# A nanobody against a bacterial HIT domain-containing protein

The starting design is a 117-residue nanobody that sits against loops and a helical segment of its target, a bacterial HIT domain-containing protein. All structures and binding effects described here are computed, not measured.

Target sequence: MTEDCLFCRIVAGSVPARVAHETDTVLAFHDINPQAPTHVLVIPKAHHRAVGDLDPVTAGAVLQAAHHVAKAEGLADDGYRLVFNTGRDGGQTVFHVHCHVLGGRSMTWPPG

Starting nanobody: QVQLQESGGGLVQPGGSLRLSCAASGSISSDNLMGWYRQAPGKQREPVAISNTGPWIFYAEPVKGRFTISRDNAQNKVYLQMNSLKPEDTAVYYCWLYDIGRNRESWGQGTQVTVSS

Folding the sequences together gives this model.
């Protein structure tokens, strides 16, 4: 864990968060500034900066947990959006990889 | 570099009140967290109350209903109104800021709060 990383601090329990789902390797918690009626962040517990740094097993675990969260939040039938913001132009502000689970409203196109 | 300037600690009788203030200076992203942690002797530092720049607020269970966090976003100031103080609230209280946009944490130097009869 990296002490300077906000999400590592949340995994360690030193920064509070409202947990939505947890496995041995993945943590999901509600975004404190939600952009949709459901806005959950799904992260690997291990520190990786961005989606391109993930091994296939970890990437799969994150995506499976994101789908689990979307289903648990009642989004399976109407749909949801998964977003990984990567780098400056992608709008990444915390460099611990996270999947945004967004739903509970119509998600517009184009995405940005 | 962000600097946090705390004030308002002191000695108070049980049942009394104190108001802590913290001003953040320097370049701070609009997406940030500010709040208060405390550390009693022999214990780990623990969160007390935290606010984002919007409506999200966290209170630790022992302080709910007694402490109120408030925030001046324009001046990057945070306040902790502490009412109905108990001896177990005795601790050093630290102002804390996490700049989400810059991924940087900052701490104040701490202010002592002592609740003693």
């Amino acid at each position: 864990m990296t002490e300077d990383c906000l999400f590592c601090r949340i995994v360690a329990g030193s920064v509070p968060a409202r947990v939505a789902h947890e496995t041995d390797t993945v943590l999901a918690f509600h975004d404190i500034n939600p952009q949709a009626p459901t806005h959950v962040l799904v992260i690997p517990k291990a520190h990786h900066r961005a989606v391109g740094d993930l091994d296939p097993v970890t990437a799969g675990a994150v995506l499976q947990a994101a789908h689990h969260v979307a289903k648990a939040e009642g989004l399976a039938d109407d749909g949801y959006r998964l977003v990984f913001n990567t780098g400056r132009d992608g709008g990444q502000t915390v460099f611990h990889v996270h999947c945004h689970v967004l739903g509970g409203r119509s998600m517009t196109w184009p995405p940005g | 570099q962000v600097q946090l300037q705390e004030s308002g600690g002191g000695l108070v009788q049980p049942g009394g009140s104190l108001r802590l203030s913290c001003a953040a200076s320097g370049s701070i992203s609009s997406d940030n967290l500010m709040g208060w942690y405390r550390q009693a002797p022999g214990k780990q530092r623990e969160p007390v109350a935290i606010s984002n720049t919007g409506p999200w607020i966290f209170y630790a269970e022992p302080v709910k209903g007694r402490f109120t966090i408030s925030r001046d976003n324009a001046q990057n100031k945070v306040y902790l109104q502490m009412n109905s103080l108990k001896p177990e609230d005795t601790a050093v209280y630290y102002c804390w800021l996490y700049d989400i946009g810059r991924n940087r944490e900052s701490w104040g130097q701490g202010t002592q709060v002592t609740v003693s009869s």

Numbering runs sequentially along each chain and follows no antibody scheme.

From CDR1, the binder's Leu33 rests against the target's Leu6 and Ile32. In CDR2, Asn52 hydrogen-bonds to the backbone of target Ile32, and Trp56 leans on that same residue. Ile50 and Phe58 join the framework's Pro47 around target Pro16, while Tyr37, also in the framework, hydrogen-bonds to the backbone of target Ser14.

In CDR3, Trp96 covers target Val15. Tyr98 and Ile100 meet target Leu6, and Tyr98 also hydrogen-bonds to the target backbone at Asp4 and Leu6. Glu105 forms a salt bridge with target Arg9.

Each candidate carries one edit to the binder and is compared with the parent, the best design up to that point. Only an edit predicted to improve binding is carried forward.

## 1. Phe58→Leu

In the starting design, Phe58 lies against the target's Pro16. The predicted binding call for Phe58→Leu is a large loss. The candidate has no reliable placement on the target. Proline rings stack well on aromatic faces, and leucine probably cannot replace that flat surface.

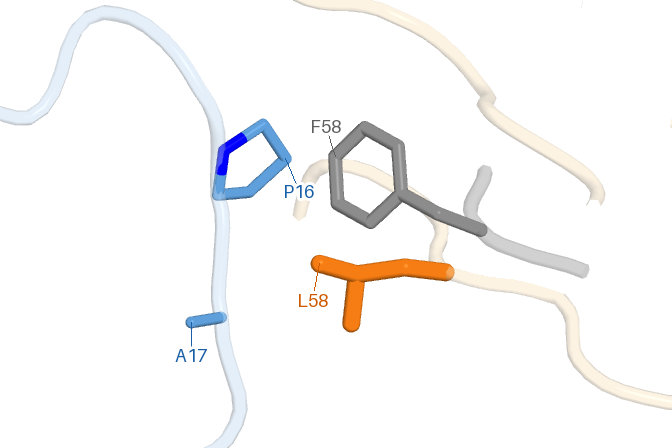
Phe58→Leu beside target Pro16 and Ala17, with the old side chain in gray, the new one in orange and target residues in blue. The close-ups each come from a single predicted structure, whose polar contacts are dashed; some don't hold up in repeat predictions, and the text doesn't count them.

## 2. Pro55→Gly

Pro55, in CDR2, makes no consistent contact with the target. With Pro55→Gly, the binder is predicted to bind much more tightly, and this candidate becomes the parent. Gly55 has no regular partner either, but nearby Asn52 gains a hydrogen bond to target Asn33. Replacing a rigid proline with glycine may let the loop settle into a better shape.

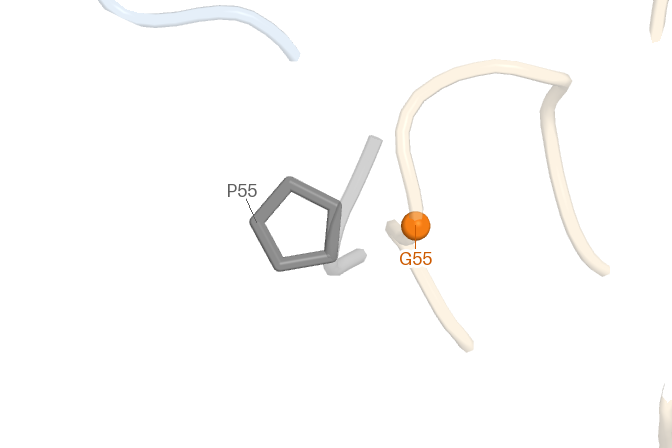
Pro55→Gly, with no target residue near enough to be drawn.

## 3. Asn52→Val

In the new parent, Asn52 touches target Ile32 and hydrogen-bonds to target Asn33. On the matter of Asn52→Val, predicted binding suffers greatly. No trustworthy arrangement of the complex emerges. Valine's side chain cannot hydrogen-bond, and its branching near the backbone may also fit the loop poorly.

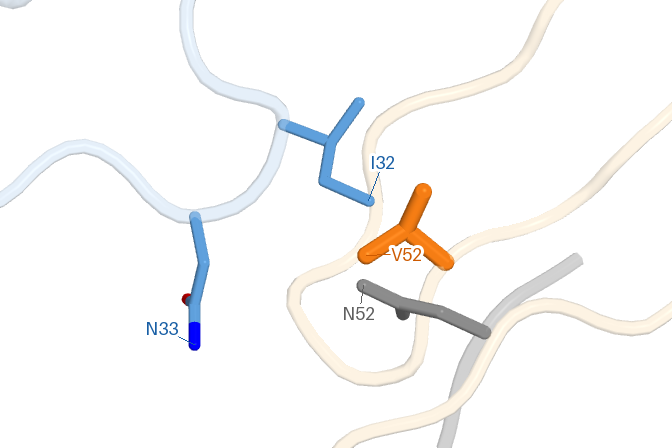
Asn52→Val next to target Ile32 and Asn33.

## 4. Trp56→Tyr

Trp56 sets its indole ring against target Ile32. As modelled, Trp56→Tyr in the binder weakens binding. Tyrosine still reaches Ile32, but across the interface the binder's Tyr98 loses a contact it has in the parent with target Asp4. The smaller ring may cover the isoleucine less fully and let the nanobody shift.

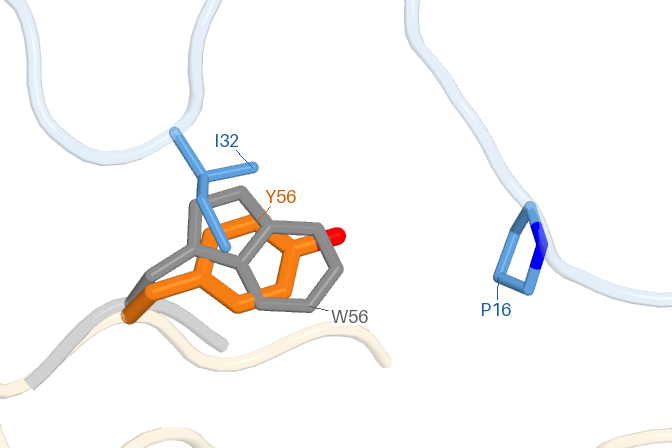
Trp56→Tyr with target Pro16 and Ile32.

## 5. Ile50→Met

Ile50 is part of the cluster around target Pro16. Ile50→Met gives a worse binder, by prediction. Methionine keeps that contact, while the binder's Leu33 regains a contact with target Ile32 and Asn52 a hydrogen bond to its backbone. The contacts therefore do not explain the loss, though methionine's greater flexibility could be a cost.

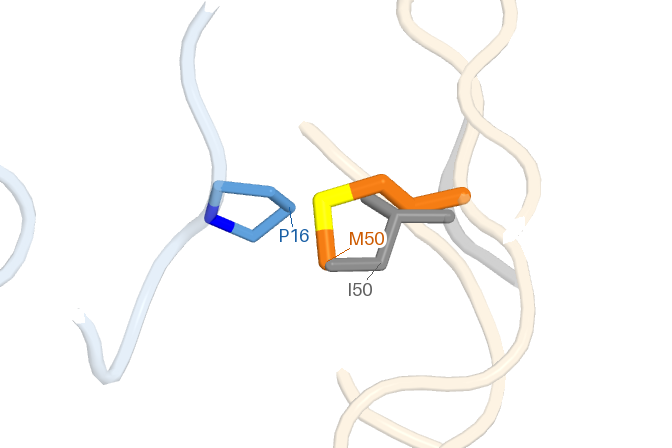
Ile50→Met beside target Pro16.

## 6. Asn52→Tyr

The parent's Asn52 offers a small amide to target Ile32 and Asn33. The computed call for Asn52→Tyr is a large loss. Tyrosine touches both residues but makes no hydrogen bond to Asn33. A bulky ring seems a poor substitute for a compact, well-placed polar group.

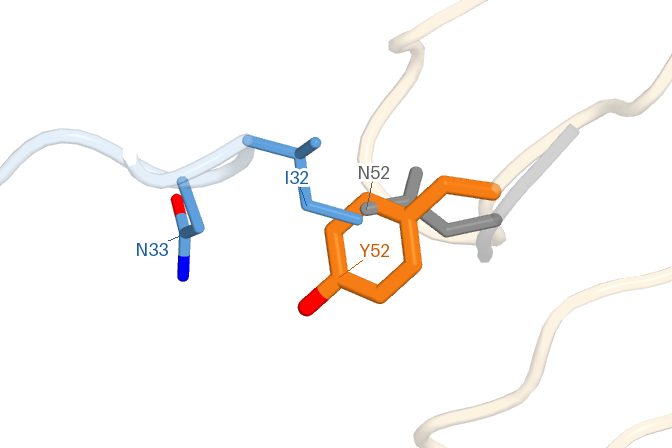
Asn52→Tyr alongside target Ile32 and Asn33.

## 7. Leu33→Thr

The binder's Leu33 makes a hydrophobic contact with target Leu6. With Leu33→Thr, the nanobody is expected to bind far less tightly. Its position on the target becomes uncertain. Threonine is shorter and more polar, and probably cannot reproduce the close fit between the leucines.

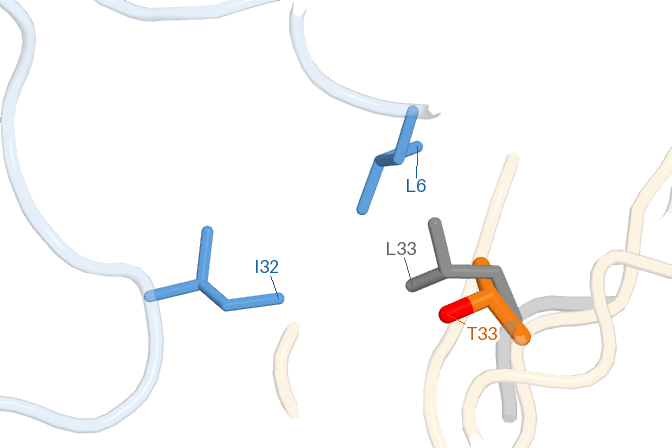
Leu33→Thr near target Leu6 and Ile32, with the variant laid onto the parent's pose.

## 8. Glu105→Lys

Glu105 pairs its negative charge with target Arg9. With the reversal Glu105→Lys, modelled binding suffers badly, and no dependable complex is found. The likely cause is electrostatic: the edit removes the salt bridge's acidic partner and brings a positive charge toward the arginine.

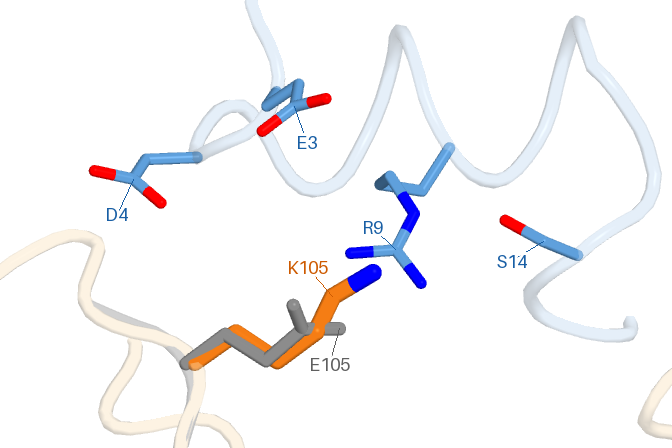
Glu105→Lys near target Glu3, Asp4, Arg9 and Ser14, with the variant superposed on the parent's pose.

## 9. Tyr98→Trp

Tyr98 lies against target Asp4 and Leu6 and hydrogen-bonds to the backbone of both. In the prediction, Tyr98→Trp greatly strengthens binding, so the edit joins Gly55 in a new parent.

Tryptophan gives up those hydrogen bonds but spreads across target Asp4, Cys5, Leu6 and Arg9. The binder's Asn103 also gains a hydrogen bond to the Asp4 backbone. Broader coverage by the indole, together with this new bond, plausibly outweighs what the tyrosine supplied.

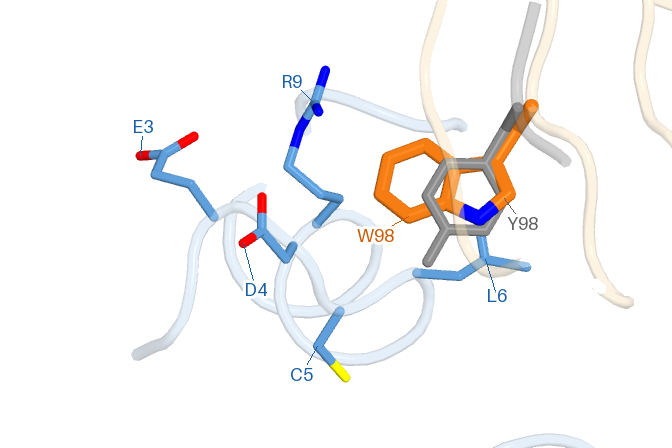
Tyr98→Trp among target Glu3, Asp4, Cys5, Leu6 and Arg9.

## 10. Trp56→Ile

Trp56 still leans on target Ile32 in this parent. Trp56→Ile yields a worse predicted binder. The new side chain has no lasting hold on the target. The binder's Ile57 now touches Ile32, and Asn52 trades its packing against that residue for a hydrogen bond to its backbone. These adjustments apparently fail to replace tryptophan's broad surface, which tyrosine also could not match.

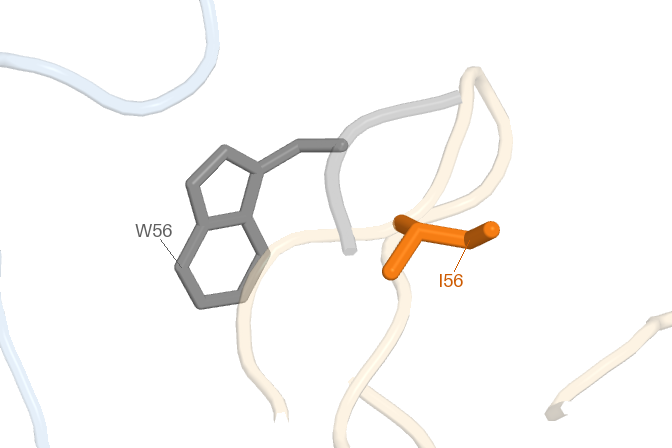
Trp56→Ile, with the parent laid onto the new pose and no target residue close enough to draw.

## 11. Phe58→Tyr

Phe58 presents its ring to target Pro16. The predicted call for Phe58→Tyr is essentially no change, and the parent keeps phenylalanine. Tyrosine preserves the contact, and its hydroxyl adds no evident interaction. Set beside the leucine candidate, this suggests that the aromatic face is what matters.

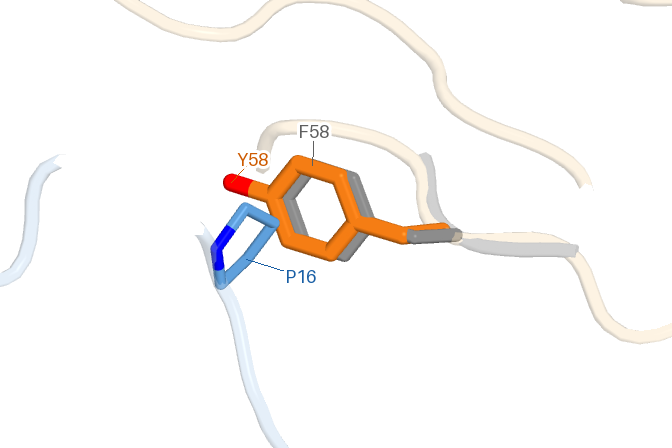
Tyrosine in place of phenylalanine at binder position 58, beside target Pro16.

## 12. Leu33→Phe

The binder's Leu33 continues to meet target Leu6. With Leu33→Phe, the binder appears in the model to bind much less tightly. It cannot be placed with confidence. Hydrophobicity alone seems insufficient here, perhaps because a rigid ring fits badly in a space suited to leucine.

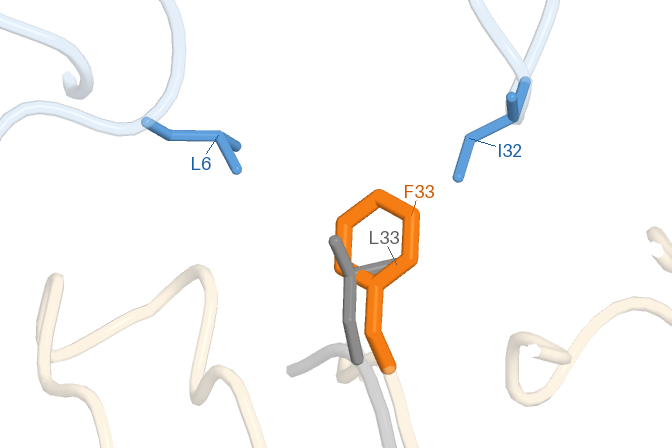
Leu33→Phe with target Leu6 and Ile32.

## 13. Asn103→Ser

Asn103, in CDR3, hydrogen-bonds to the backbone of target Asp4. As for Asn103→Ser, predicted binding is about the same, and the edit is not carried forward. Serine keeps the bond, and the binder's Asn52 adds one to the backbone of target Ile32 without clear benefit. Either small polar residue seems adequate.

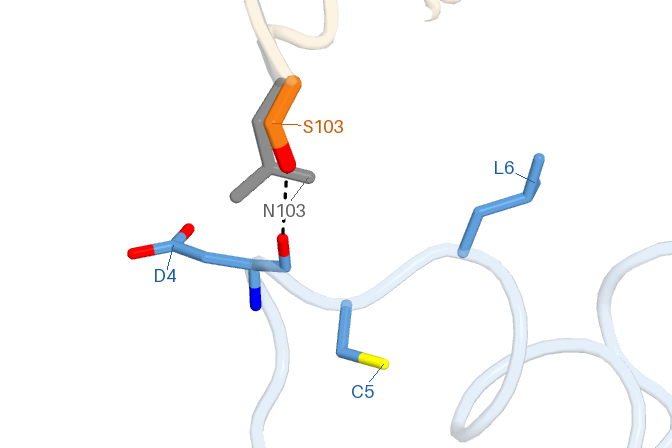
Asn103→Ser near target Asp4, Cys5 and Leu6.

## 14. Leu33→Trp

This edit puts the largest side chain where the binder's Leu33 touches target Leu6. As computed, Leu33→Trp severely weakens binding. The model finds no convincing way to seat the nanobody. As with phenylalanine, crowding is a plausible cause.

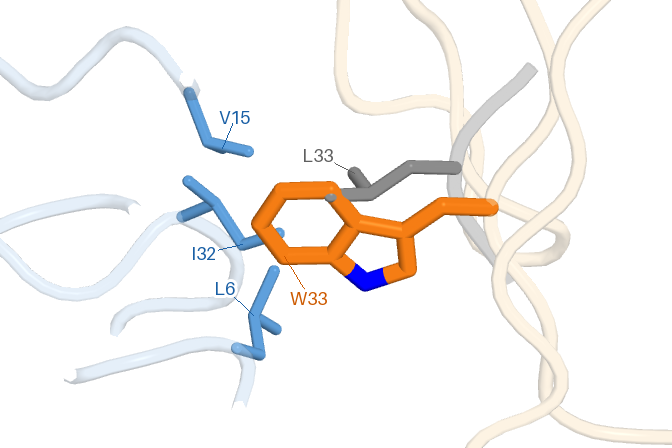
Leu33→Trp amid target Leu6, Val15 and Ile32.

## 15. Leu33→Ser

Here a small hydroxyl side chain replaces the binder's Leu33, the partner of target Leu6. Leu33→Ser makes a far worse binder in the prediction, and the binding mode is again unresolved. Serine probably leaves a gap. With both smaller polar and larger aromatic residues disfavored, the site appears to select for leucine's size and shape.

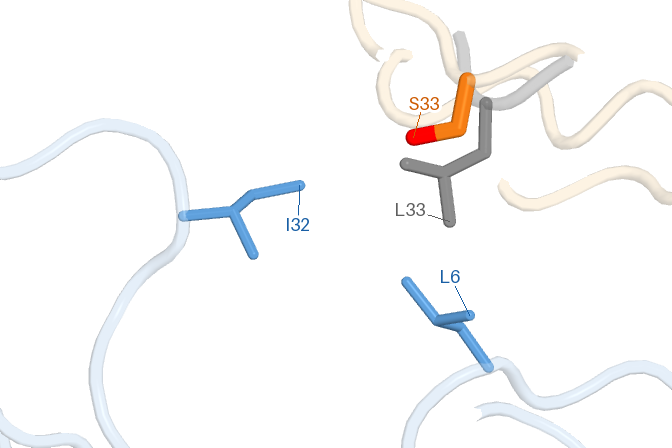
Leu33→Ser beside target Leu6 and Ile32.

## 16. Trp96→Val

Trp96, at the base of CDR3, covers target Val15. The modelled call for Trp96→Val is a large loss. The candidate settles into no credible orientation. Valine is hydrophobic, but probably too short to fill the space the indole occupies.

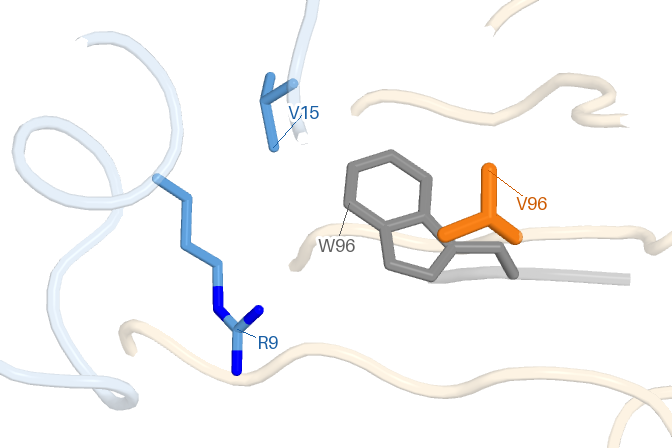
Trp96→Val with target Arg9 and Val15.

## 17. Asn52→Leu

Asn52 combines contact with target Ile32 and a hydrogen bond to target Asn33. With Asn52→Leu, the binder is predicted to hold the target far less tightly. Leucine keeps the Ile32 contact but cannot make the bond, and the binder's Ile100 loses touch with target Leu6. Similar size apparently does not make up for the missing amide.

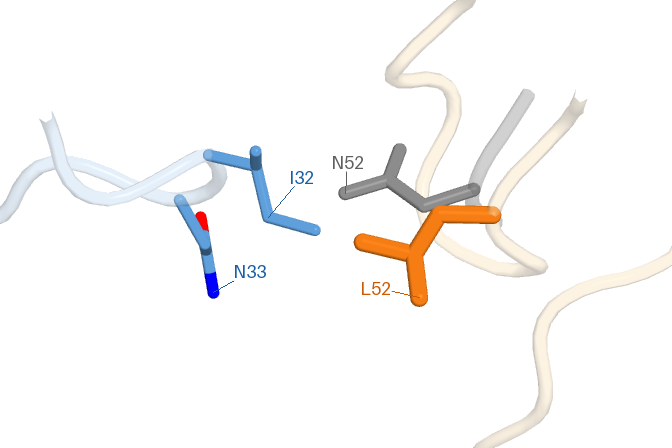
Asn52→Leu near target Ile32 and Asn33.

## 18. Trp96→Ala

This edit trims Trp96, which lies against target Val15, to a methyl group. With Trp96→Ala, computed binding suffers heavily. Alanine does not reliably reach the target, and the binder's Trp98 picks up Val15 while letting go of target Asp4, Cys5 and Arg9.

New contacts of the binder's Leu33 with target Ile32, and of Tyr37 with target Ser14, do not compensate. The bulk of Trp96 may both cover Val15 and keep its neighbor in place.

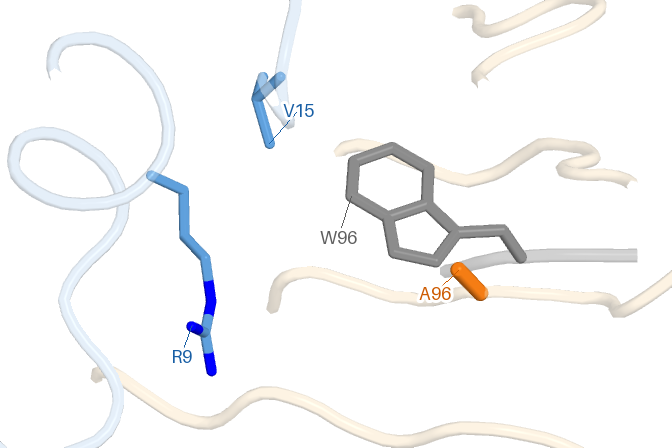
Trp96→Ala near target Arg9 and Val15.

## 19. Asn52→Asp

This edit swaps the amide of Asn52, which meets target Ile32 and Asn33, for a carboxylate. Asn52→Asp is predicted to weaken binding sharply. Aspartate retains a hydrogen bond to Asn33 but loses the Ile32 contact. The bond alone is thus not enough, and a charge beside a hydrophobic residue may be costly to bury.

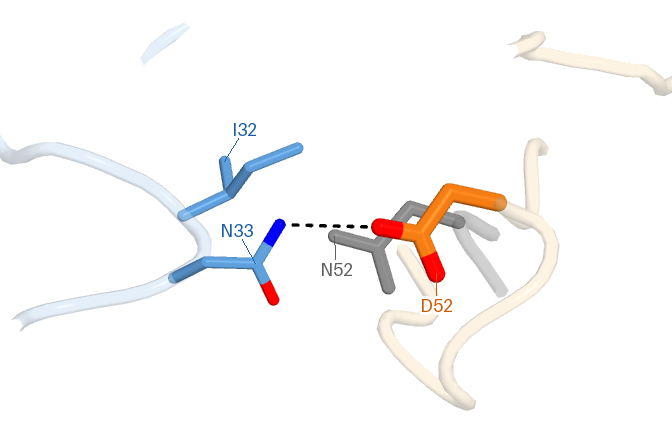
Asn52→Asp beside target Ile32 and Asn33.

## The resulting design

The best design is candidate 9, which carries Pro55→Gly and Tyr98→Trp. It is predicted to bind far better than the starting nanobody, and its interface is modelled with confidence.

Final nanobody: QVQLQESGGGLVQPGGSLRLSCAASGSISSDNLMGWYRQAPGKQREPVAISNTGGWIFYAEPVKGRFTISRDNAQNKVYLQMNSLKPEDTAVYYCWLWDIGRNRESWGQGTQVTVSS

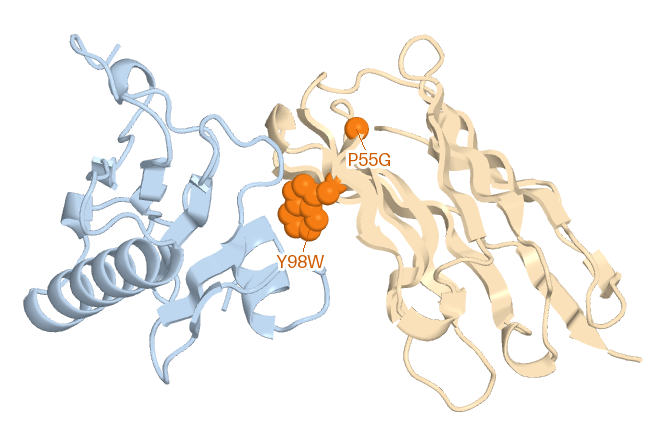
The whole final complex, with the target in pale blue, the binder in pale orange and the side chains that differ from the start as orange spheres.

## What this target wants from a binder

The predictions favor broad aromatic surfaces against the target's mostly nonpolar features: tryptophan at binder position 98 across Asp4, Cys5, Leu6 and Arg9, at 96 over Val15, and at 56 against Ile32. Target Pro16 is well served by phenylalanine or tyrosine at 58, with isoleucine preferred to methionine at 50.

Elsewhere they favor an exact match. Binder position 33 needs leucine against target Leu6, and 52 needs asparagine, whose neutral amide can bond to target Asn33 while lying against Ile32. Glutamate at 105 complements target Arg9. Position 103 accepts asparagine or serine, and glycine is preferred to proline at 55, probably through loop shape. The binder's Tyr37, Pro47 and Ile100 also contact the target but remain untested.

The predictions argue against shrinking the tryptophans, removing the ring at 58, putting aromatic or small polar residues at 33, replacing the amide at 52, and placing a positive charge opposite target Arg9.